# Side-chain swaps in an antibody Fv against a MoaD/ThiS family protein

How do you cover a surface that mixes exposed hydrocarbon and bare backbone with both acids and bases? The greasy parts need packing, but any polar group buried along the way needs a partner to replace its water. That is the problem posed by this site on a MoaD/ThiS family protein from a Candidatus Bathyarchaeota archaeon. All structures and outcomes here are computed, not measured, and real binding may differ.

Target: MNIELELLGALARIAGSRSIRIEVADNATVRDVLSMVRGMQRGIEEYIVLSENRVSNVIVLVDGRDIGVLDGVETKLRDGSKVTLIPVVHGG

Starting Fv: VH: QVQLVQSGAEVKKPGSSVKVSCKASGYTSPYGLVNWVRQAPGQGLEWMGEIFLPLGDTYYNEKFKAKATITADKSTSTAYMELSSLRSEDTAVYYCARVEYTGLIYSEYWGQGTTVTVSS VL: DIQMTQSPSSLSASVGDRVTITCRASQDVGKYLNWYQQKPGKAPKLLIYYASSLESGVPSRFSGSGSGTDFTFTISSLQPEDIATYFCQQWKYFPLTFGGGTKVEIK

Co-folded model of the target and the binder:
């Protein structure tokens, strides 16, 4: 399935684009997308600190809603979901 | 409702500098960014750069990278742009525009513009 | 840099006419395209964001369509207060770039 990844602040600069289309498995979660994004381009992984149960340094929205009011990193995605990443702590 | 008020018009001599301010009032999102846009007399719009307010990260149009310095003071809700080594071709109206985007709702507010005139 | 080519550069129409302005991006910008209205001596005003979304408080006679490289802005029934220059702007890639503008006048 296809996910629209929106990148704000320094993430957009590093990626060279405010939006990237990502193809993921049909049962993918936010965790799966975050793991893929951290490996996508050098410098991005410093802004996304991912542990077993949470993500730090970045606010994650699914279709405009903070994952904190959803199922956190286990939030399930569907075809056409928009995932927005807002960095709130400097990487490193 | 957000309002942006910019500092007043400036008349400057070549070689000097100017600092334009852009103060936001009203309720603002913590995730906003401020764009700076210039418009030379009778010309179109040129994006100069932005500051991403949560982190203070700046990104410049390469054309203006040596000319402009963009900063912000979150405690006063004020963004600034300083133009250095002014020349006659820097004569323009300079706008600030605040963008608040939540991935779903897009809001954009413009300052009234600051006219900078560079003449000998 | 993404070139934004607007057409026409100017037009003259009567009150009540349908006005159409096009904008072409030199590469695919998805839906990350805005339309602005600028009246003489005033700051630009956002009318349409994300190719087709109407900004709050903007009259419904304004509309936008398209994605990728080809975009259309329409005023369904031109009003006297719509005398202005209209600009497109892409915001997918850096630097952000504007079209050259379309000056709309009333006959």
């Amino acid at each position: 399935m296809n996910i629209e990844l929106e990148l704000l602040g320094a993430l957009a600069r590093i990626a060279g684009s405010r939006s990237i289309r990502i193809e993921v498995a049909d049962n993918a979660t936010v965790r799966d997308v975050l793991s893929m994004v951290r490996g996508m381009q050098r410098g991005i992984e410093e802004y996304i600190v991912l542990s077993e149960n949470r993500v730090s340094n970045v606010i994650v929205l699914v279709d405009g809603r903070d994952i904190g009011v959803l199922d956190g990193v286990e939030t399930k995605l569907r075809d056409g979901s928009k995932v927005t990443l807002i960095p709130v702590v400097h990487g490193g | 409702q957000v309002q942006l008020v910019q500092s007043g018009a400036e008349v400057k001599k070549p070689g000097s500098s100017v600092k334009v301010s852009c103060k936001a009032s009203g309720y603002t999102s913590p995730y906003g960014l401020v764009n700076w846009v210039r418009q030379a007399p009778g010309q179109g719009l040129e994006w100069m750069g932005e500051i991403f307010l949560p982190l203070g990260d700046t990104y410049y149009n390469e054309k203006f990278k040596a000319k402009a310095t963009i900063t912000a003071d979150k405690s006063t809700s004020t963004a600034y742009m300083e133009l250095s080594s002014l020349r006659s071709e820097d004569t323009a109206v300079y706008y600030c525009a605040r963008v608040e985007y939540t991935g779903l709702i897009y809001s954009e507010y413009w300052g009234q513009g600051t006219t900078v005139t560079v003449s000998s | 840099d993404i070139q934004m080519t607007q057409s026409p550069s100017s037009l003259s129409a009567s009150v009540g006419d349908r006005v159409t302005i096009t904008c072409r991006a030199s590469q695919d910008v998805g839906k990350y395209l805005n339309w602005y209205q600028q009246k003489p001596g005033k700051a630009p005003k956002l009318l349409i964001y994300y190719a087709s979304s109407l900004e709050s408080g903007v009259p419904s006679r304004f509309s936008g369509s398209g994605s990728g490289t080809d975009f259309t802005f329409t005023i369904s029934s031109l009003q006297p207060e719509d005398i202005a220059t209209y600009f497109c702007q892409q915001w997918k890639y850096f630097p952000l770039t504007f079209g050259g503008g379309t000056k709309v006048e009333i006959k």

HC and LC are the binder's heavy and light chains, each numbered sequentially. The baseline is the best design so far.

## HC T102Y

HC Thr102, in CDR-H3, only grazes target Leu61 and Gly64. The T102Y variant is predicted to bind worse. It has no reliable pose, and such slight contacts explain little, though the ring may be too bulky.

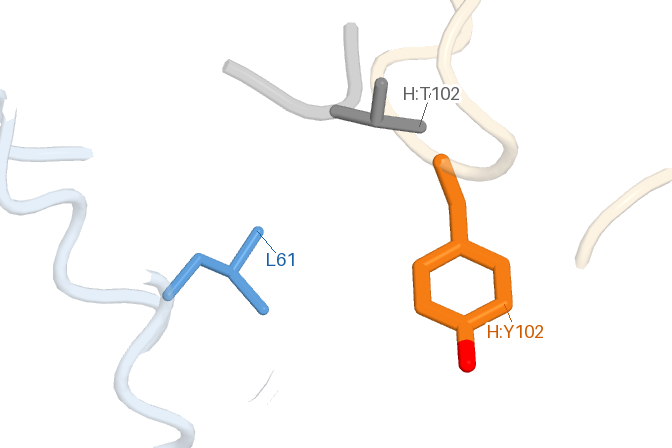
HC T102Y overlaid on the baseline pose near target Leu61, with the old side chain gray, the new one orange and target residues blue. Each close-up shows one of several predicted models, with close polar atoms joined by dashes; only those that persist from model to model count as bonds in the text.

## LC W91A

LC Trp91, in CDR-L3, packs against target Arg18 and hydrogen-bonds to it through the backbone. W91A makes for a much worse predicted binder, with no dependable pose. Alanine can still offer that backbone bond, so the missing indole is the likely cause.

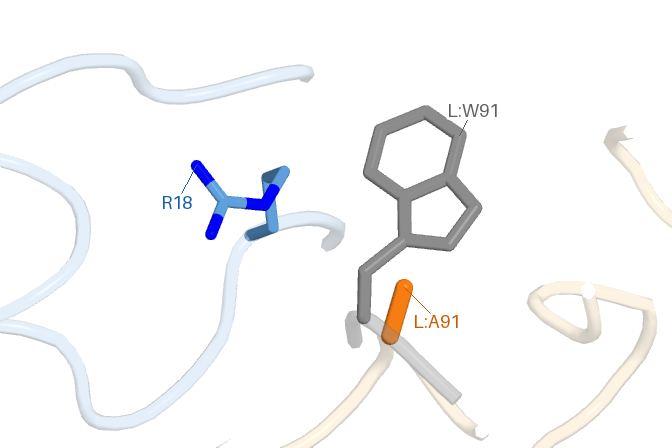
LC W91A overlaid on the baseline pose, with target Arg18.

## HC D57N

HC Asp57, in CDR-H2, hydrogen-bonds to target His90. For predicted binding, D57N is strongly detrimental, and the placement becomes uncertain. Asparagine is nearly the same shape, which suggests that the negative charge matters.

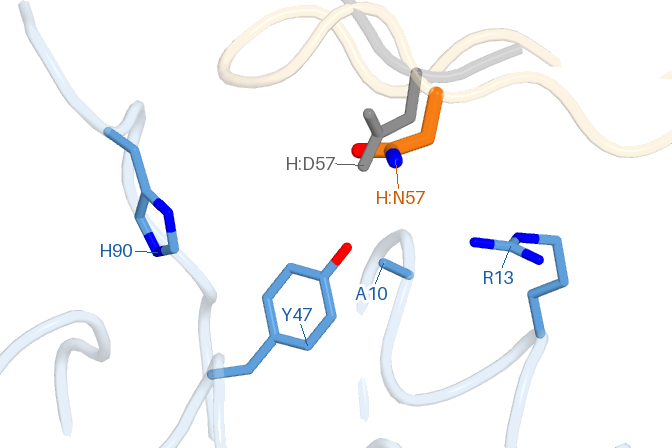
HC D57N with target Ala10, Arg13, Tyr47 and His90.

## HC Y59N, Y101R and L104F

HC Tyr59 lies against target Arg13. HC Tyr101 packs on target Glu6 and hydrogen-bonds to Glu6 and Lys82, while HC Leu104 brushes target Asp63 and Gly64. This candidate is expected to bind far worse, and no trustworthy pose emerges. Losing the tyrosines is a plausible cause, but the swaps cannot be separated.

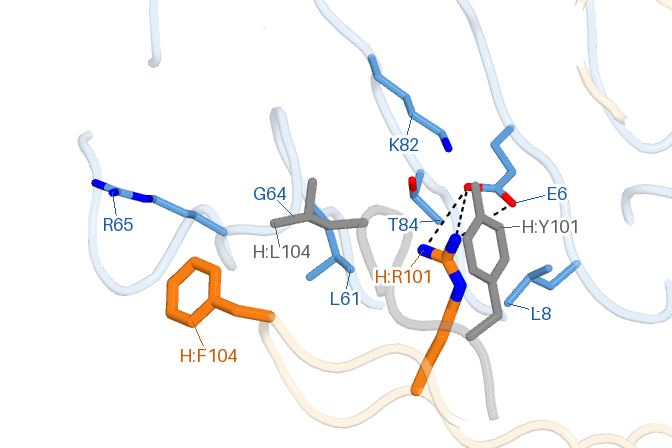
HC Y101R and L104F with target Glu6, Leu8, Leu61, Gly64, Arg65, Lys82 and Thr84.

## LC F94P

LC Phe94 rests on target Ala12 and Arg18. F94P makes for a much poorer binder in the model, with no convincing pose. Proline removes the aromatic face and constrains the CDR-L3 backbone, and either could hurt.

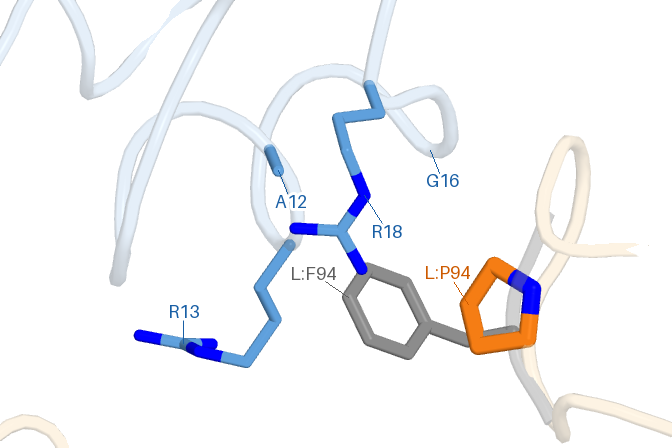
LC F94P overlaid on the baseline pose, with target Ala12, Arg13, Gly16 and Arg18.

## HC L33Y

HC Leu33, in CDR-H1, has no consistent contact with the target. For predicted binding, L33Y is beneficial, and it becomes the baseline.

The tyrosine packs on target Leu8 and hydrogen-bonds to Arg18 and the Gly9 backbone, apparently spanning a gap that leucine leaves open. HC Asp57 also trades its bond with target His90 for one with the Ala10 backbone, so the His90 bond looks dispensable. LC Lys92 gains packing on target Ser19.

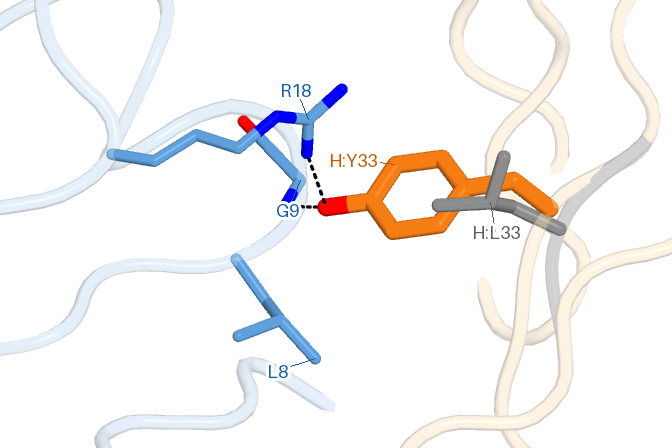
HC L33Y with target Leu8, Gly9 and Arg18.

## HC Y33N, L55E and D57E

HC Tyr33 and Asp57 make the contacts just described. HC Leu55 packs along target Pro87 through His90, with a backbone hydrogen bond to His90. The combined variant is predicted to bind far worse and lacks a credible pose. Shortening position 33 or lengthening the acid at 57 could spoil the fit, but this candidate isolates nothing.

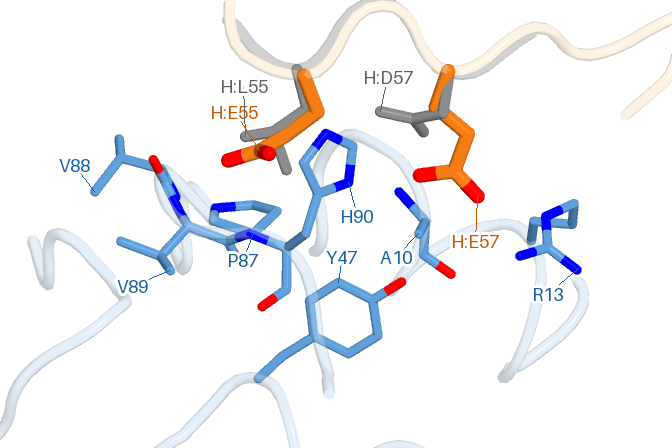
HC L55E and D57E overlaid on the baseline pose, with target Ala10, Arg13, Tyr47, Pro87, Val88, Val89 and His90.

## HC L55E

Here only HC Leu55 changes, the residue lying along target Pro87 through His90. L55E leaves predicted binding about unchanged, so the baseline stays.

Glutamate packs on target Gly9, Ala10 and Pro87 and bonds to the Ala10 backbone, while HC Asp57 loses its own bond there. This looks like an even trade. It also suggests that the previous candidate's drop involves Y33N, D57E or both.

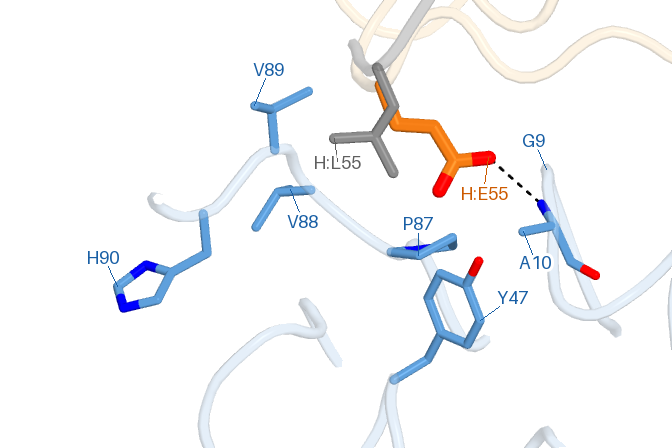
HC L55E with target Gly9, Ala10, Tyr47, Pro87, Val88, Val89 and His90.

## HC F52Q

HC Phe52, in CDR-H2, covers target Leu8, Gly9 and Pro87. F52Q is strongly detrimental to modelled binding, leaving the pose unresolved. A flexible amide is presumably a poor substitute for a flat ring on this nonpolar patch.

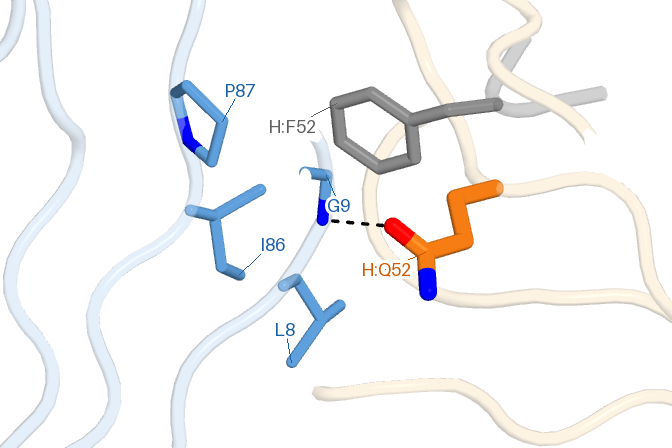
HC F52Q with target Leu8, Gly9, Ile86 and Pro87.

## HC Y59K

HC Tyr59 packs against target Arg13. The Y59K variant is expected to bind much worse, and it has no secure placement. An aromatic ring can stack with a guanidinium group, whereas lysine likely repels it.

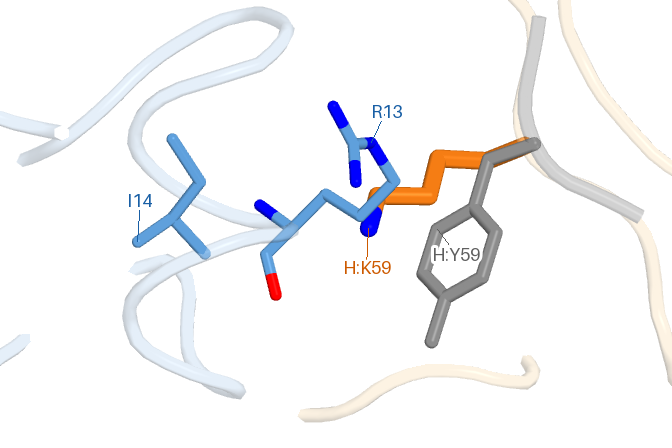
HC Y59K overlaid on the baseline pose, with target Arg13 and Ile14.

## HC F52V, Y59F and L104I

HC Phe52 covers target Leu8, Gly9 and Pro87, HC Tyr59 meets target Arg13, and HC Leu104 skims target Asp63 and Gly64. Together the swaps make for a far worse predicted binder with no reliable pose. Losing the ring at 52 would fit the F52Q result, though the other swaps may contribute.

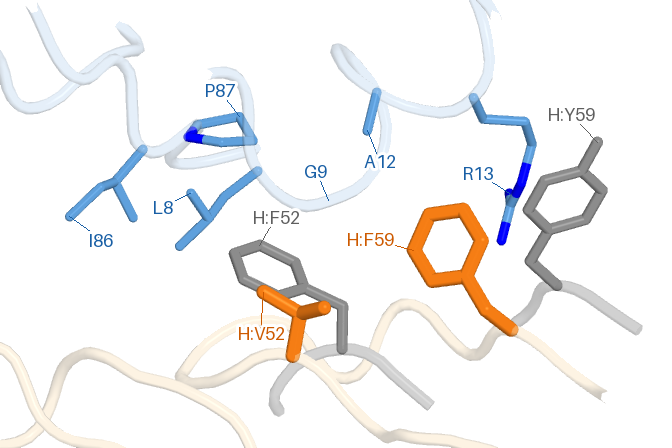
HC F52V and Y59F with target Leu8, Gly9, Ala12, Arg13, Ile86 and Pro87.

## HC L55E with LC Y50F and L96D

HC Leu55 lies along target Pro87 through His90, LC Tyr50 hydrogen-bonds to target Glu4, and LC Leu96 hardly reaches target Arg18. For predicted binding, the combination is beneficial, and all three swaps enter the baseline.

LC Asp96 forms a salt bridge with target Arg18. HC Glu55 again takes over the Ala10 backbone bond from HC Asp57, which now packs on target Ala10 and Arg13. LC Phe50 loses the Glu4 bond and only grazes target Glu6. Since L55E alone is about neutral, the salt bridge is a tempting explanation, but L96D is not tested by itself.

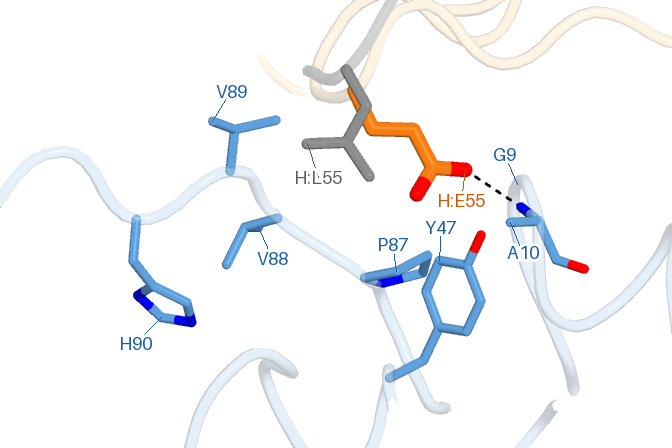
HC L55E with target Gly9, Ala10, Tyr47, Pro87, Val88, Val89 and His90.

## HC Y33W

In this baseline, HC Tyr33 packs on target Leu8 and bonds to the Gly9 backbone. The Y33W variant is predicted to bind better and is carried forward. Tryptophan keeps the Leu8 packing without the hydrogen bond. The contacts alone don't explain the gain, but a broader ring may fill the space better.

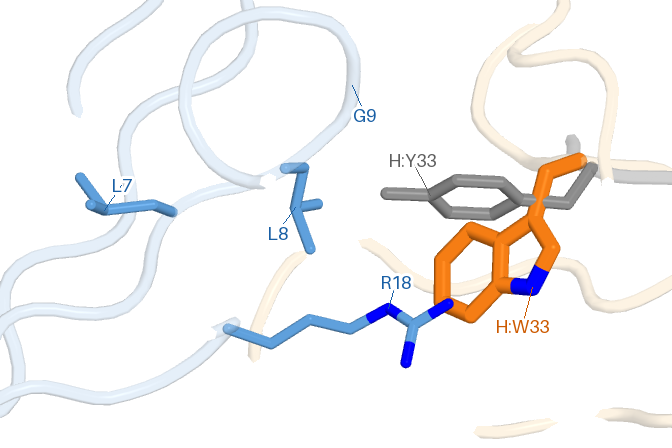
HC Y33W with target Leu7, Leu8, Gly9 and Arg18.

## LC D96R

LC Asp96 is salt-bridged to target Arg18. D96R makes for a much worse predicted binder. The new arginine sits close to Arg18, so repulsion probably replaces attraction, and added packing of HC Leu104 on target Gly64 does not compensate.

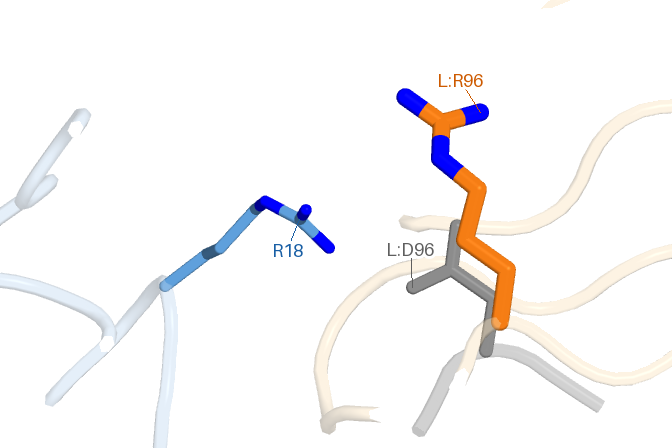
LC D96R with target Arg18.

## HC Y59K

HC Tyr59 still lies against target Arg13 in the current baseline. For predicted binding, Y59K is detrimental, though less so than before. This time a pose holds, with lysine packing on Arg13, while LC Tyr32 loses its packing on target Glu6. The improved interface may better absorb the cost of a like charge.

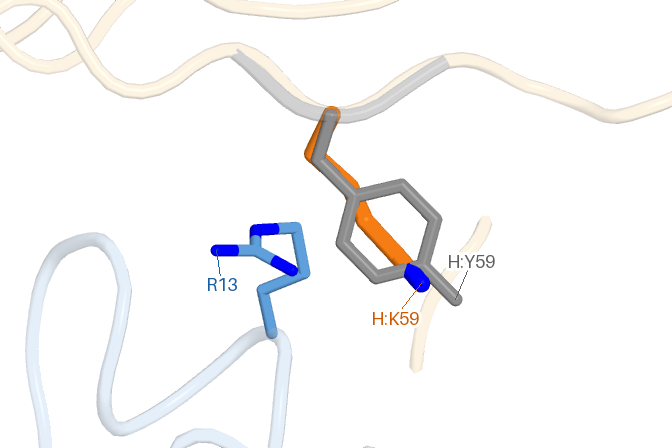
HC Y59K with target Arg13.

## What this target wants

The best design carries HC L33W and L55E with LC Y50F and L96D. It has a confidently modelled interface and is predicted to bind far better than the start.

Final Fv: VH: QVQLVQSGAEVKKPGSSVKVSCKASGYTSPYGWVNWVRQAPGQGLEWMGEIFLPEGDTYYNEKFKAKATITADKSTSTAYMELSSLRSEDTAVYYCARVEYTGLIYSEYWGQGTTVTVSS VL: DIQMTQSPSSLSASVGDRVTITCRASQDVGKYLNWYQQKPGKAPKLLIYFASSLESGVPSRFSGSGSGTDFTFTISSLQPEDIATYFCQQWKYFPDTFGGGTKVEIK

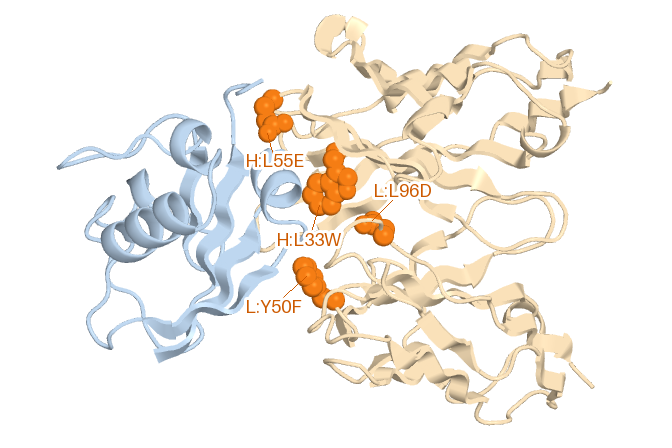
The final complex, with the target pale blue, the binder pale orange and side chains that differ from the start as orange spheres.

The predictions favor aromatic cover over target Leu8, Gly9 and Pro87, supplied by phenylalanine at HC 52 and a large ring at HC 33, where tryptophan does best.

They also favor rings and acids around the target's arginines. Arg18 takes packing from LC Trp91 and Phe94 and salt bridges from LC Asp96 and HC Glu50. Arg13 pairs with HC Tyr59 and Asp57. HC Tyr101 and LC Tyr32 hydrogen-bond to the target strands bearing Glu4, Glu6 and Lys82, though neither is tested alone. HC 55 accepts leucine or glutamate.

The modelled results argue against positive charge at HC 59 or LC 96, neutralizing HC Asp57, removing the rings at HC 52, LC 91 or LC 94, and putting a bulky tyrosine at HC 102.